# Tuning a nanobody against ribonuclease 3

The target was ribonuclease 3 from Bacilli: MQQLQKKLAVDFGIDFSDVSLLETAFTHTSYANEHRLLKISHNERLEFLGDAVLQLIISRYLYQTYPQFPEGEMSKMRSTFVREESLAGFARACGFDRFLRLGKGEEKSGGRNRDTILGDLFEAFLGALLLDKGIETVEDFLYQVMIPQLEVGNFERVTDYKTALQEMLQVNGEIAIRYQVISESGPAHDKTFEVEVLVNDQALGRGRGRSKKQAEQAAAKNAVEAGN

The starting nanobody, numbered sequentially rather than by an antibody scheme: QVQLQESGGGLVQAGGSLRLSCAASGISISNHPVAWYRQTPGKQRERIAIIHPLDKIRYVDSVKGRFTISRDDAKNTMYLQMNSLIPEDTAVYYCNLQVSAYGQITNFWGRGTQVTVSS

Backbone model:
């Protein structure tokens, strides 16, 4: 555990305090089962907690970064980002796999490179980090190691609905597209905008958002979906 | 070959200011987390400031309001402006670039620059 604590401090700027919690996060059930009389804690409860904080942080990231996405699309993207293969990849990239305590049988069967086990390890670490350092540190860690890969990897920015609407209407010869704010409400730090898209002065859709740009994309999306 | 080179360290009186620079070569710092760490004798390095690629900047409490991290991607250089220095800021300061590639996270470090704050 001393090498892991040093790694966390040097590689990720994390000064982890509770060594026993860190040991628990890196303990698979197979190891605890081989040491049953010692009543060693394993990582499954920490995994449960880590799953919750991961879902929260990724959901907030998607909400803030992709305001044009409806809930269904955000849920789909979140599932892709947090699925077992993805989390196992991040555990390996962080070098966590070599610190995992496995039972001898599990080790021999290749458990140290199994996606289910490493994905669970990543979540268990997040659970332990939450308890030791709080949610801001968990978010910071994820923004350091996970979020940049999501921006670069298998994910492209989603369909620009303003552009999609323009292309769809150009097929029909209608090209006078205009967006106007029809309301804004709420306090200055938490405004909601409602925007209407007009095509040749006819209202085609409305959308809401925390910024004018977000509301415009929502209005365009609604217009595209209504015309289909 | 990736290299990071700090400059701007030295001796300064308490209450003074220093600006550290870190020039990178062999890789662009654009779109990678950049950070400053410091190390006092007998302790491990601590991260004191970081810029994430999404422009999220974080500081440890001991330097908030006194230190400012920045980057100039065109010059491939990161900076640390240190104001209102106190003797407890005496340390070796390292710049850090973290690169995620090929399923691996790699940290690149400068050689370090000594900052000494006298009372």

Every structure and binding outcome here is a prediction drawn from a modeled interface, and none was measured.

## Step 1: P33K and L54F

Where P33K and L54F were made, the binder's predicted affinity fell steeply. In the starting design, the first baseline, CDR1 residue P33 grazed target Q144, while CDR2 residue L54 rested against target Y61 and Y143. The variant had no reliable pose, so contacts could not show whether replacing the rigid proline or enlarging the leucine did the harm.

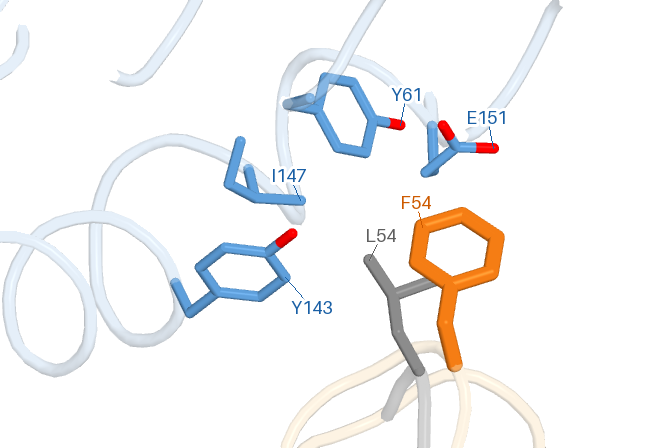
L54F near target Y61, Y143, I147 and E151, with the old side chain gray, the new one orange and target residues blue. These views use one predicted model apiece and draw its polar contacts as dashes; the text counts only contacts that most of the models share.

## Step 2: H52W and R58K

Carrying H52W and R58K, the binder was predicted to attach far less firmly. In CDR2, H52 had lain against target D140, Y143 and Q144, and R58 had formed salt bridges with target E136 and D140. Tryptophan may have been too bulky, and lysine keeps arginine's charge without its broad hydrogen-bonding tip. No dependable model emerged to separate these explanations.

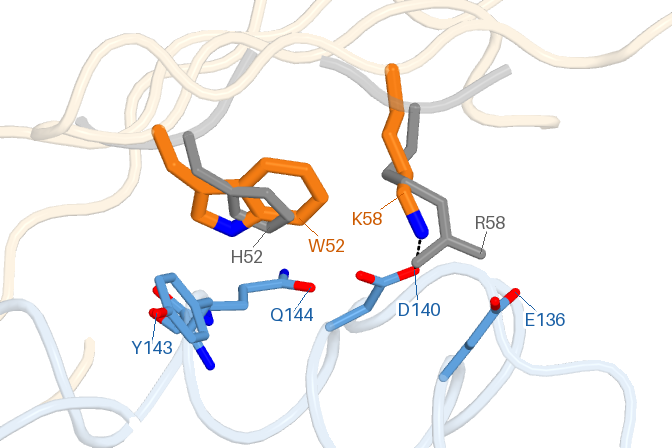
H52W and R58K beside target E136, D140, Y143 and Q144.

## Step 3: I50E and R58S

Once I50E and R58S were made, the modeled grip was far looser than the baseline's. CDR2 residue I50 had only brushed target Q144. The pair added a negative charge and removed the arginine facing target E136 and D140, plausibly a poor match for that acidic patch, though the variant's placement was uncertain.

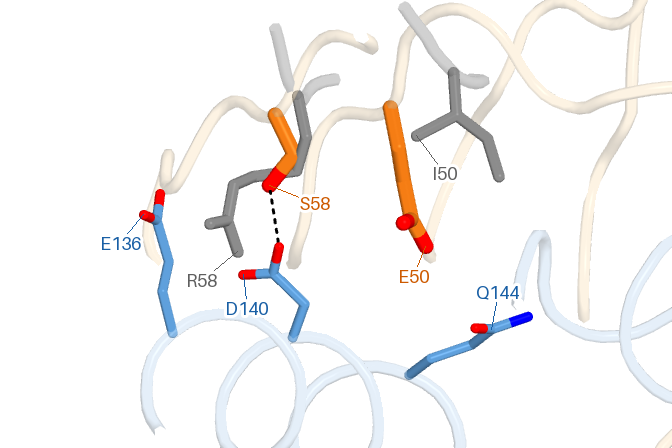
I50E and R58S with target E136, D140 and Q144.

## Step 4: Q104L

With Q104L, predicted affinity dropped. This CDR3 glutamine had made only glancing contact with target A93, so leucine may have found little to bury itself against. The mutant could not be placed with confidence, and the contacts did not explain the loss.

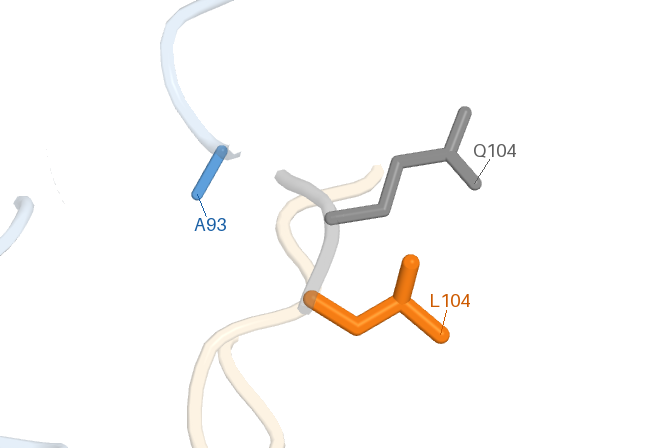
Q104L near target A93, overlaid on the baseline pose.

## Step 5: H52W and S100E

A binder carrying H52W and S100E was expected to attach much less firmly. Tryptophan again replaced the histidine lying against target D140, Y143 and Q144, while glutamate replaced a CDR3 serine that skimmed target Q149. No trustworthy pose resulted. Another large loss involving H52W cast suspicion on its bulk, although it had a partner mutation each time.

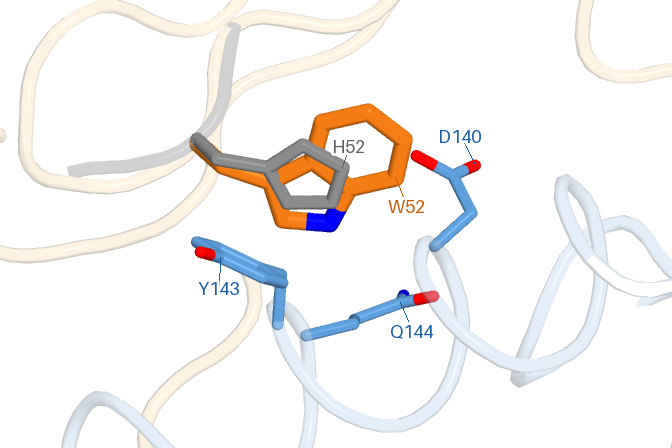
H52W superimposed on the baseline pose, with target D140, Y143 and Q144.

## Step 6: S100N and I105V

After S100N and I105V, the binder was predicted to grip more loosely than the baseline. CDR3 residue I105 had shared a backbone-to-backbone hydrogen bond with target A93 and nestled against A93 and V145. The shorter valine might have filled that space less well, or asparagine might have fitted poorly near target Q149. The modeled pose was too uncertain to tell.

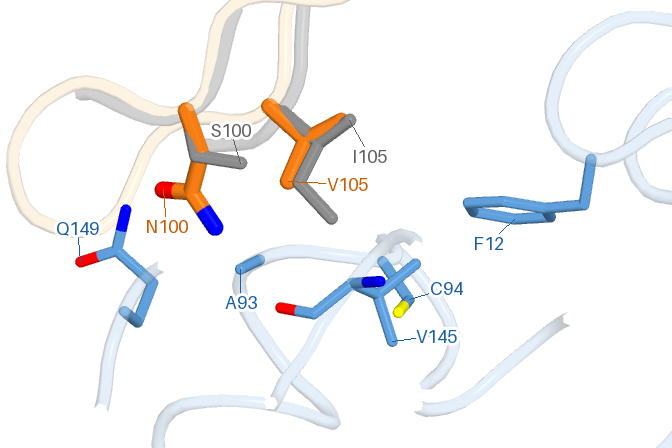
S100N and I105V on the baseline pose, with target F12, A93, C94, V145 and Q149.

## Step 7: R58Y and S100A

Where R58Y and S100A were introduced, computed affinity plunged, and no convincing pose was found. Tyrosine cannot reproduce arginine's salt bridges to target E136 and D140, whereas alanine merely removed a hydroxyl near target Q149. That made R58Y the likelier cause on chemical grounds, without isolating it.

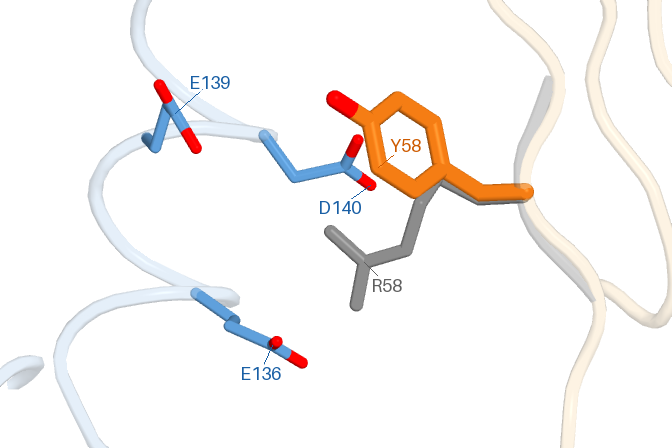
R58Y overlaid on the baseline pose near target E136, E139 and D140.

## Step 8: S100L

Carrying S100L alone, the binder was predicted to hold on less firmly. Serine had scarcely reached target Q149, but a light contact need not mean spare room. Leucine may have crowded the site or disturbed CDR3, though there was no reliable structure to check. The starting design remained the baseline.

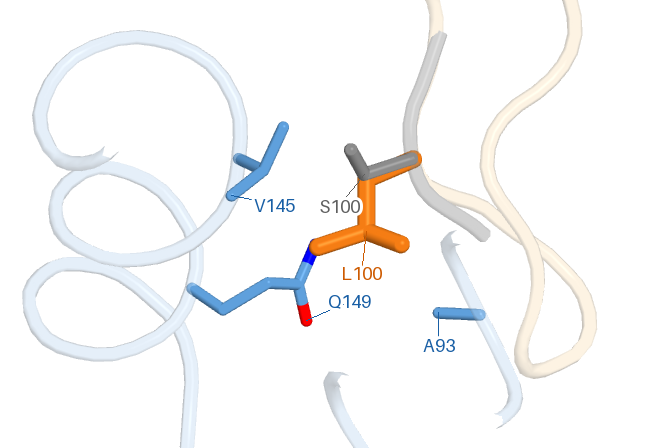
S100L placed on the baseline pose beside target A93, V145 and Q149.

## Step 9: N107H

Once N107H was made, the modeled grip was tighter than the baseline's. The CDR3 asparagine had hydrogen-bonded to target D11. Histidine bonded to that residue's backbone and also lay against it, suggesting that a polar ring helped by adding contact surface while still offering a hydrogen bond.

Nearby, binder Q98 traded a hydrogen bond to the backbone of target D11 for one to the backbone of target Q144, and binder R58 lost its salt bridge to target D140. N107H was carried forward.

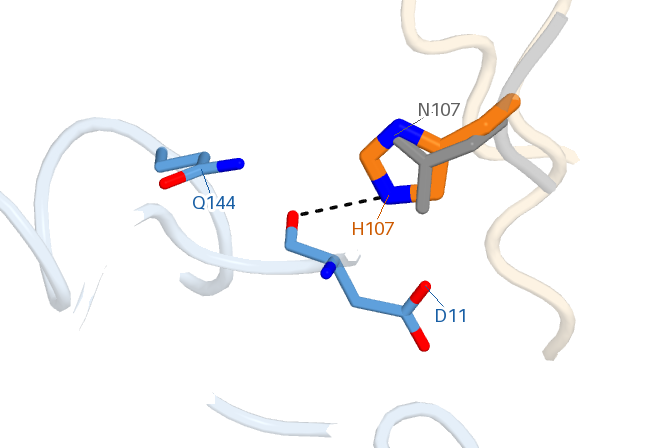
N107H with target D11 and Q144.

## Step 10: Q98R and G103R

With Q98R and G103R added, predicted affinity fell far below the new baseline's. Binder Q98 had hydrogen-bonded to target Q144 and pressed against it, while G103 had just grazed target A93. Long, charged arginines could have crowded CDR3, and losing glycine could have restricted the loop's shape. Without a dependable pose, both ideas remained conjecture.

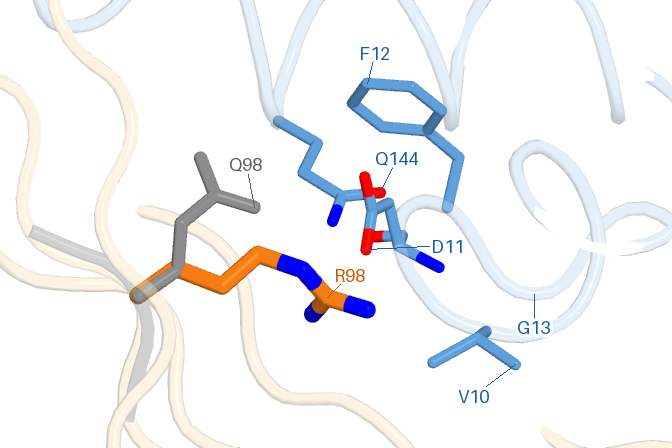
Q98R on the baseline pose, with target V10, D11, F12, G13 and Q144.

## Step 11: Q98L and S100A

Carrying Q98L and S100A, the binder was expected to attach more firmly. L98 gave up glutamine's hydrogen bonds but stayed against target Q144. A100 touched target V145, P148 and Q149, where serine had met only Q149. Elsewhere in CDR3, the G103 backbone gained a hydrogen bond to target Q149, and I105 reached target F12.

Closer nonpolar packing seemingly outweighed the losses, which included binder P33's contact and R47's hydrogen bond with target Q144, and binder W109's contact with target V10. Both mutations joined the baseline, their separate contributions unknown.

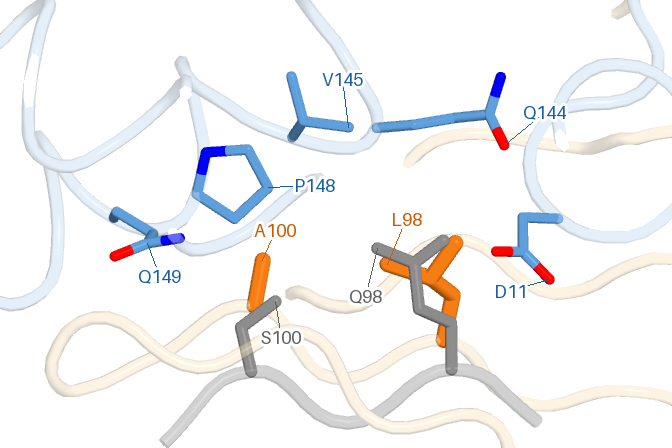
Q98L and S100A among target D11, Q144, V145, P148 and Q149.

## Step 12: K56A and Y102S

After K56A and Y102S, the predicted grip was much looser than the baseline's. CDR2 residue K56 had leaned on target E139 and Y143 and formed a salt bridge with E139, whereas alanine kept no lasting contact. In CDR3, position 102 only brushed target Q149 before and after. The contacts therefore pointed toward the shortened side chain at 56, though Y102S could have contributed.

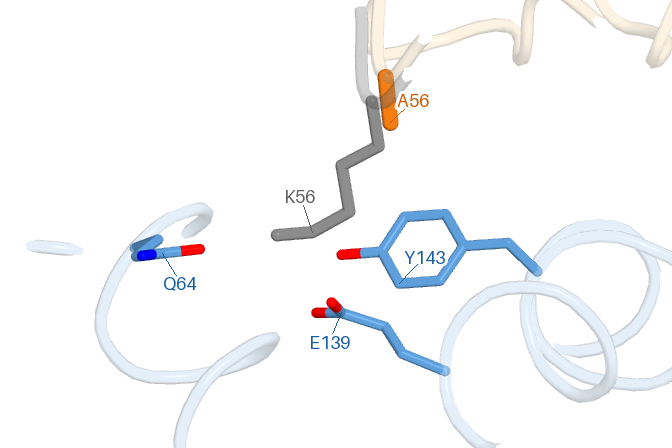
K56A near target Q64, E139 and Y143.

## Step 13: L54F and L98Y

Where L54F and L98Y were made, computed affinity dropped sharply. Yet binder F54 settled against target Y61 and Y143, which leucine only skimmed in this baseline, and Y98 reached target F12 and V145 as well as Q144.

The cost may have lain with their neighbors. Target D140 lost its salt bridge with binder R47 and its hydrogen bond with H52, though it regained the bridge with R58. Target Q144 lost contact with binder I50 while recovering a hydrogen bond from R47. The larger rings perhaps gained surface at the expense of the surrounding fit.

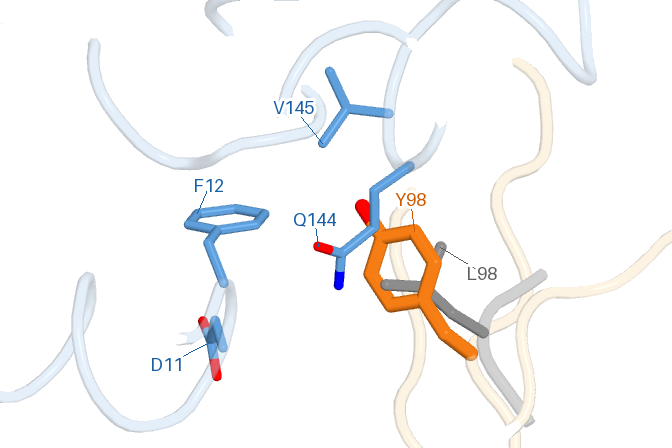
L98Y with target D11, F12, Q144 and V145.

## Step 14: H52R and Q104D

Bearing H52R and Q104D, the binder was predicted to attach far less firmly. Its H52 had hydrogen-bonded to target D140 and rested on Y143 and Q144, while its Q104 lightly touched target A93 and Q149. Arginine might have been too long despite the nearby acids, or aspartate might have unsettled CDR3. The variant's position could not be established.

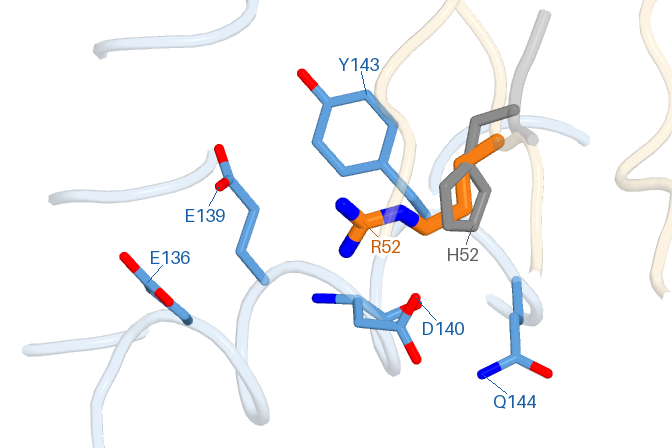
H52R overlaid on the baseline pose, with target E136, E139, D140, Y143 and Q144.

## Step 15: N31R and I50T

Once N31R and I50T were in place, the modeled grip was far weaker than the baseline's. CDR1 residue N31 had grazed target P148, and CDR2 residue I50 had sat against target Q144. Neither replacement held a stable contact, although binder R47 regained its hydrogen bond to Q144. Losing isoleucine's nonpolar surface was a plausible cause, but it was not tested alone.

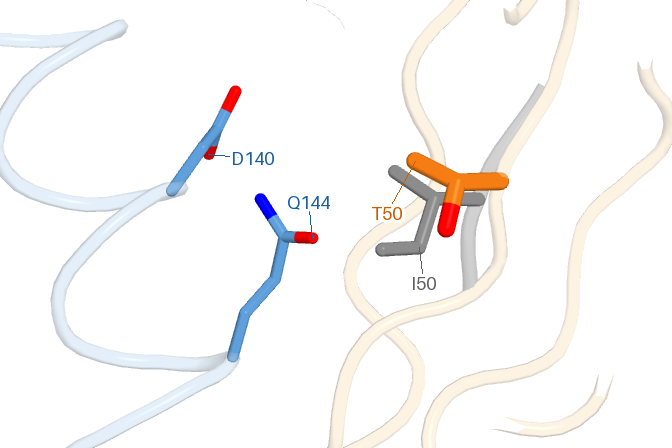
I50T beside target D140 and Q144.

## Step 16: H52L and K56I

With H52L and K56I, predicted affinity climbed. L52 lacked histidine's hydrogen bond to target D140 but fitted against D140 and Q144. I56 gave up the salt bridge to target E139 while staying against Y143. Set beside K56A, this suggested that reaching Y143 may matter more than charge at position 56.

The pose also shifted. Binder P53 gained contact with target Y143 and I147, while framework R47 hydrogen-bonded to target Q144 and lost its G13 contact and D140 salt bridge. Neither mutation could be credited alone, and both entered the baseline.

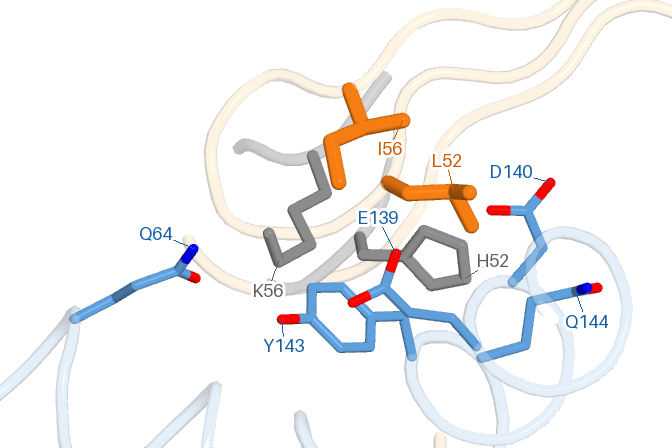
H52L and K56I with target Q64, E139, D140, Y143 and Q144.

## Step 17: P33Y and H107G

Carrying P33Y and H107G, the binder was expected to hold on much less firmly. Its P33 had rested on target P148, and its H107 had lain against target D11 and bonded to that backbone. Glycine removed a side chain that had helped in step 9, while tyrosine added bulk to CDR1. Either could have hurt, and no credible pose distinguished them.

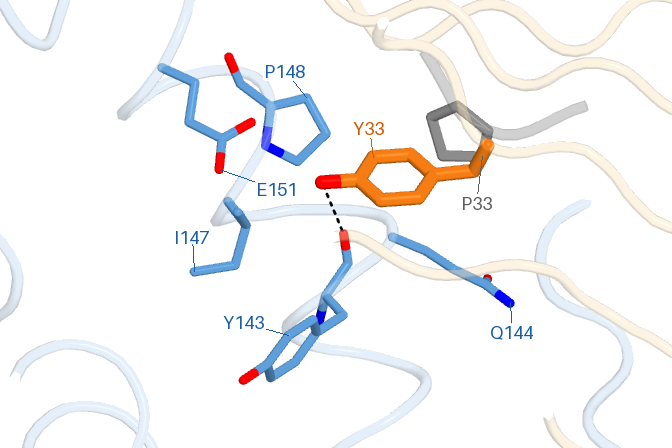
P33Y near target Y143, Q144, I147, P148 and E151.

## What this target wants from a binder

The best design, predicted to bind far better than the start, combined H52L, K56I, Q98L, S100A and N107H: QVQLQESGGGLVQAGGSLRLSCAASGISISNHPVAWYRQTPGKQRERIAIILPLDIIRYVDSVKGRFTISRDDAKNTMYLQMNSLIPEDTAVYYCNLLVAAYGQITHFWGRGTQVTVSS

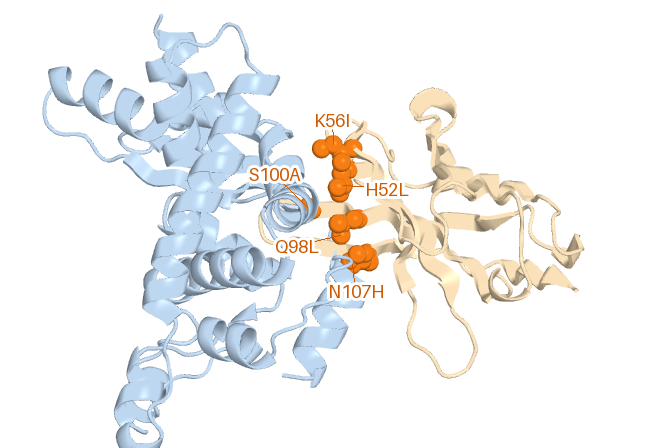
The final complex, with the target pale blue, the binder pale orange and side chains that differ from the start as orange spheres.

The predictions favored small to medium nonpolar side chains along the target's helical stretch from D140 to Q149. Binder I50, L52 and L98 gathered around target Q144, while P53, L54 and I56 covered target Y143. Binder P33 and A100 met target P148, and I105 lay against target F12, A93, C94 and V145.

Polar contacts surrounded that core. Histidine at binder position 107, the only gain traced to a single mutation, engaged target D11. Binder R58 formed salt bridges with target E136 and D140, and every pair of mutations that replaced it fared far worse. Framework Y37 and R47 hydrogen-bonded to the target backbone at V10 and F12, respectively. In CDR3, Y102 bonded to target R157, and the G103 backbone to target Q149.

The predictions disfavored leucine at binder positions 100 and 104. With less certainty, because the mutations came in pairs, they also argued against tryptophan or arginine at 52, phenylalanine at 54, tyrosine or arginine at 98, replacing P33, and shortening 50, 56, 105 or 107. Overall, they favored a snug nonpolar center with polar contacts around its edge over simply adding bulk or charge.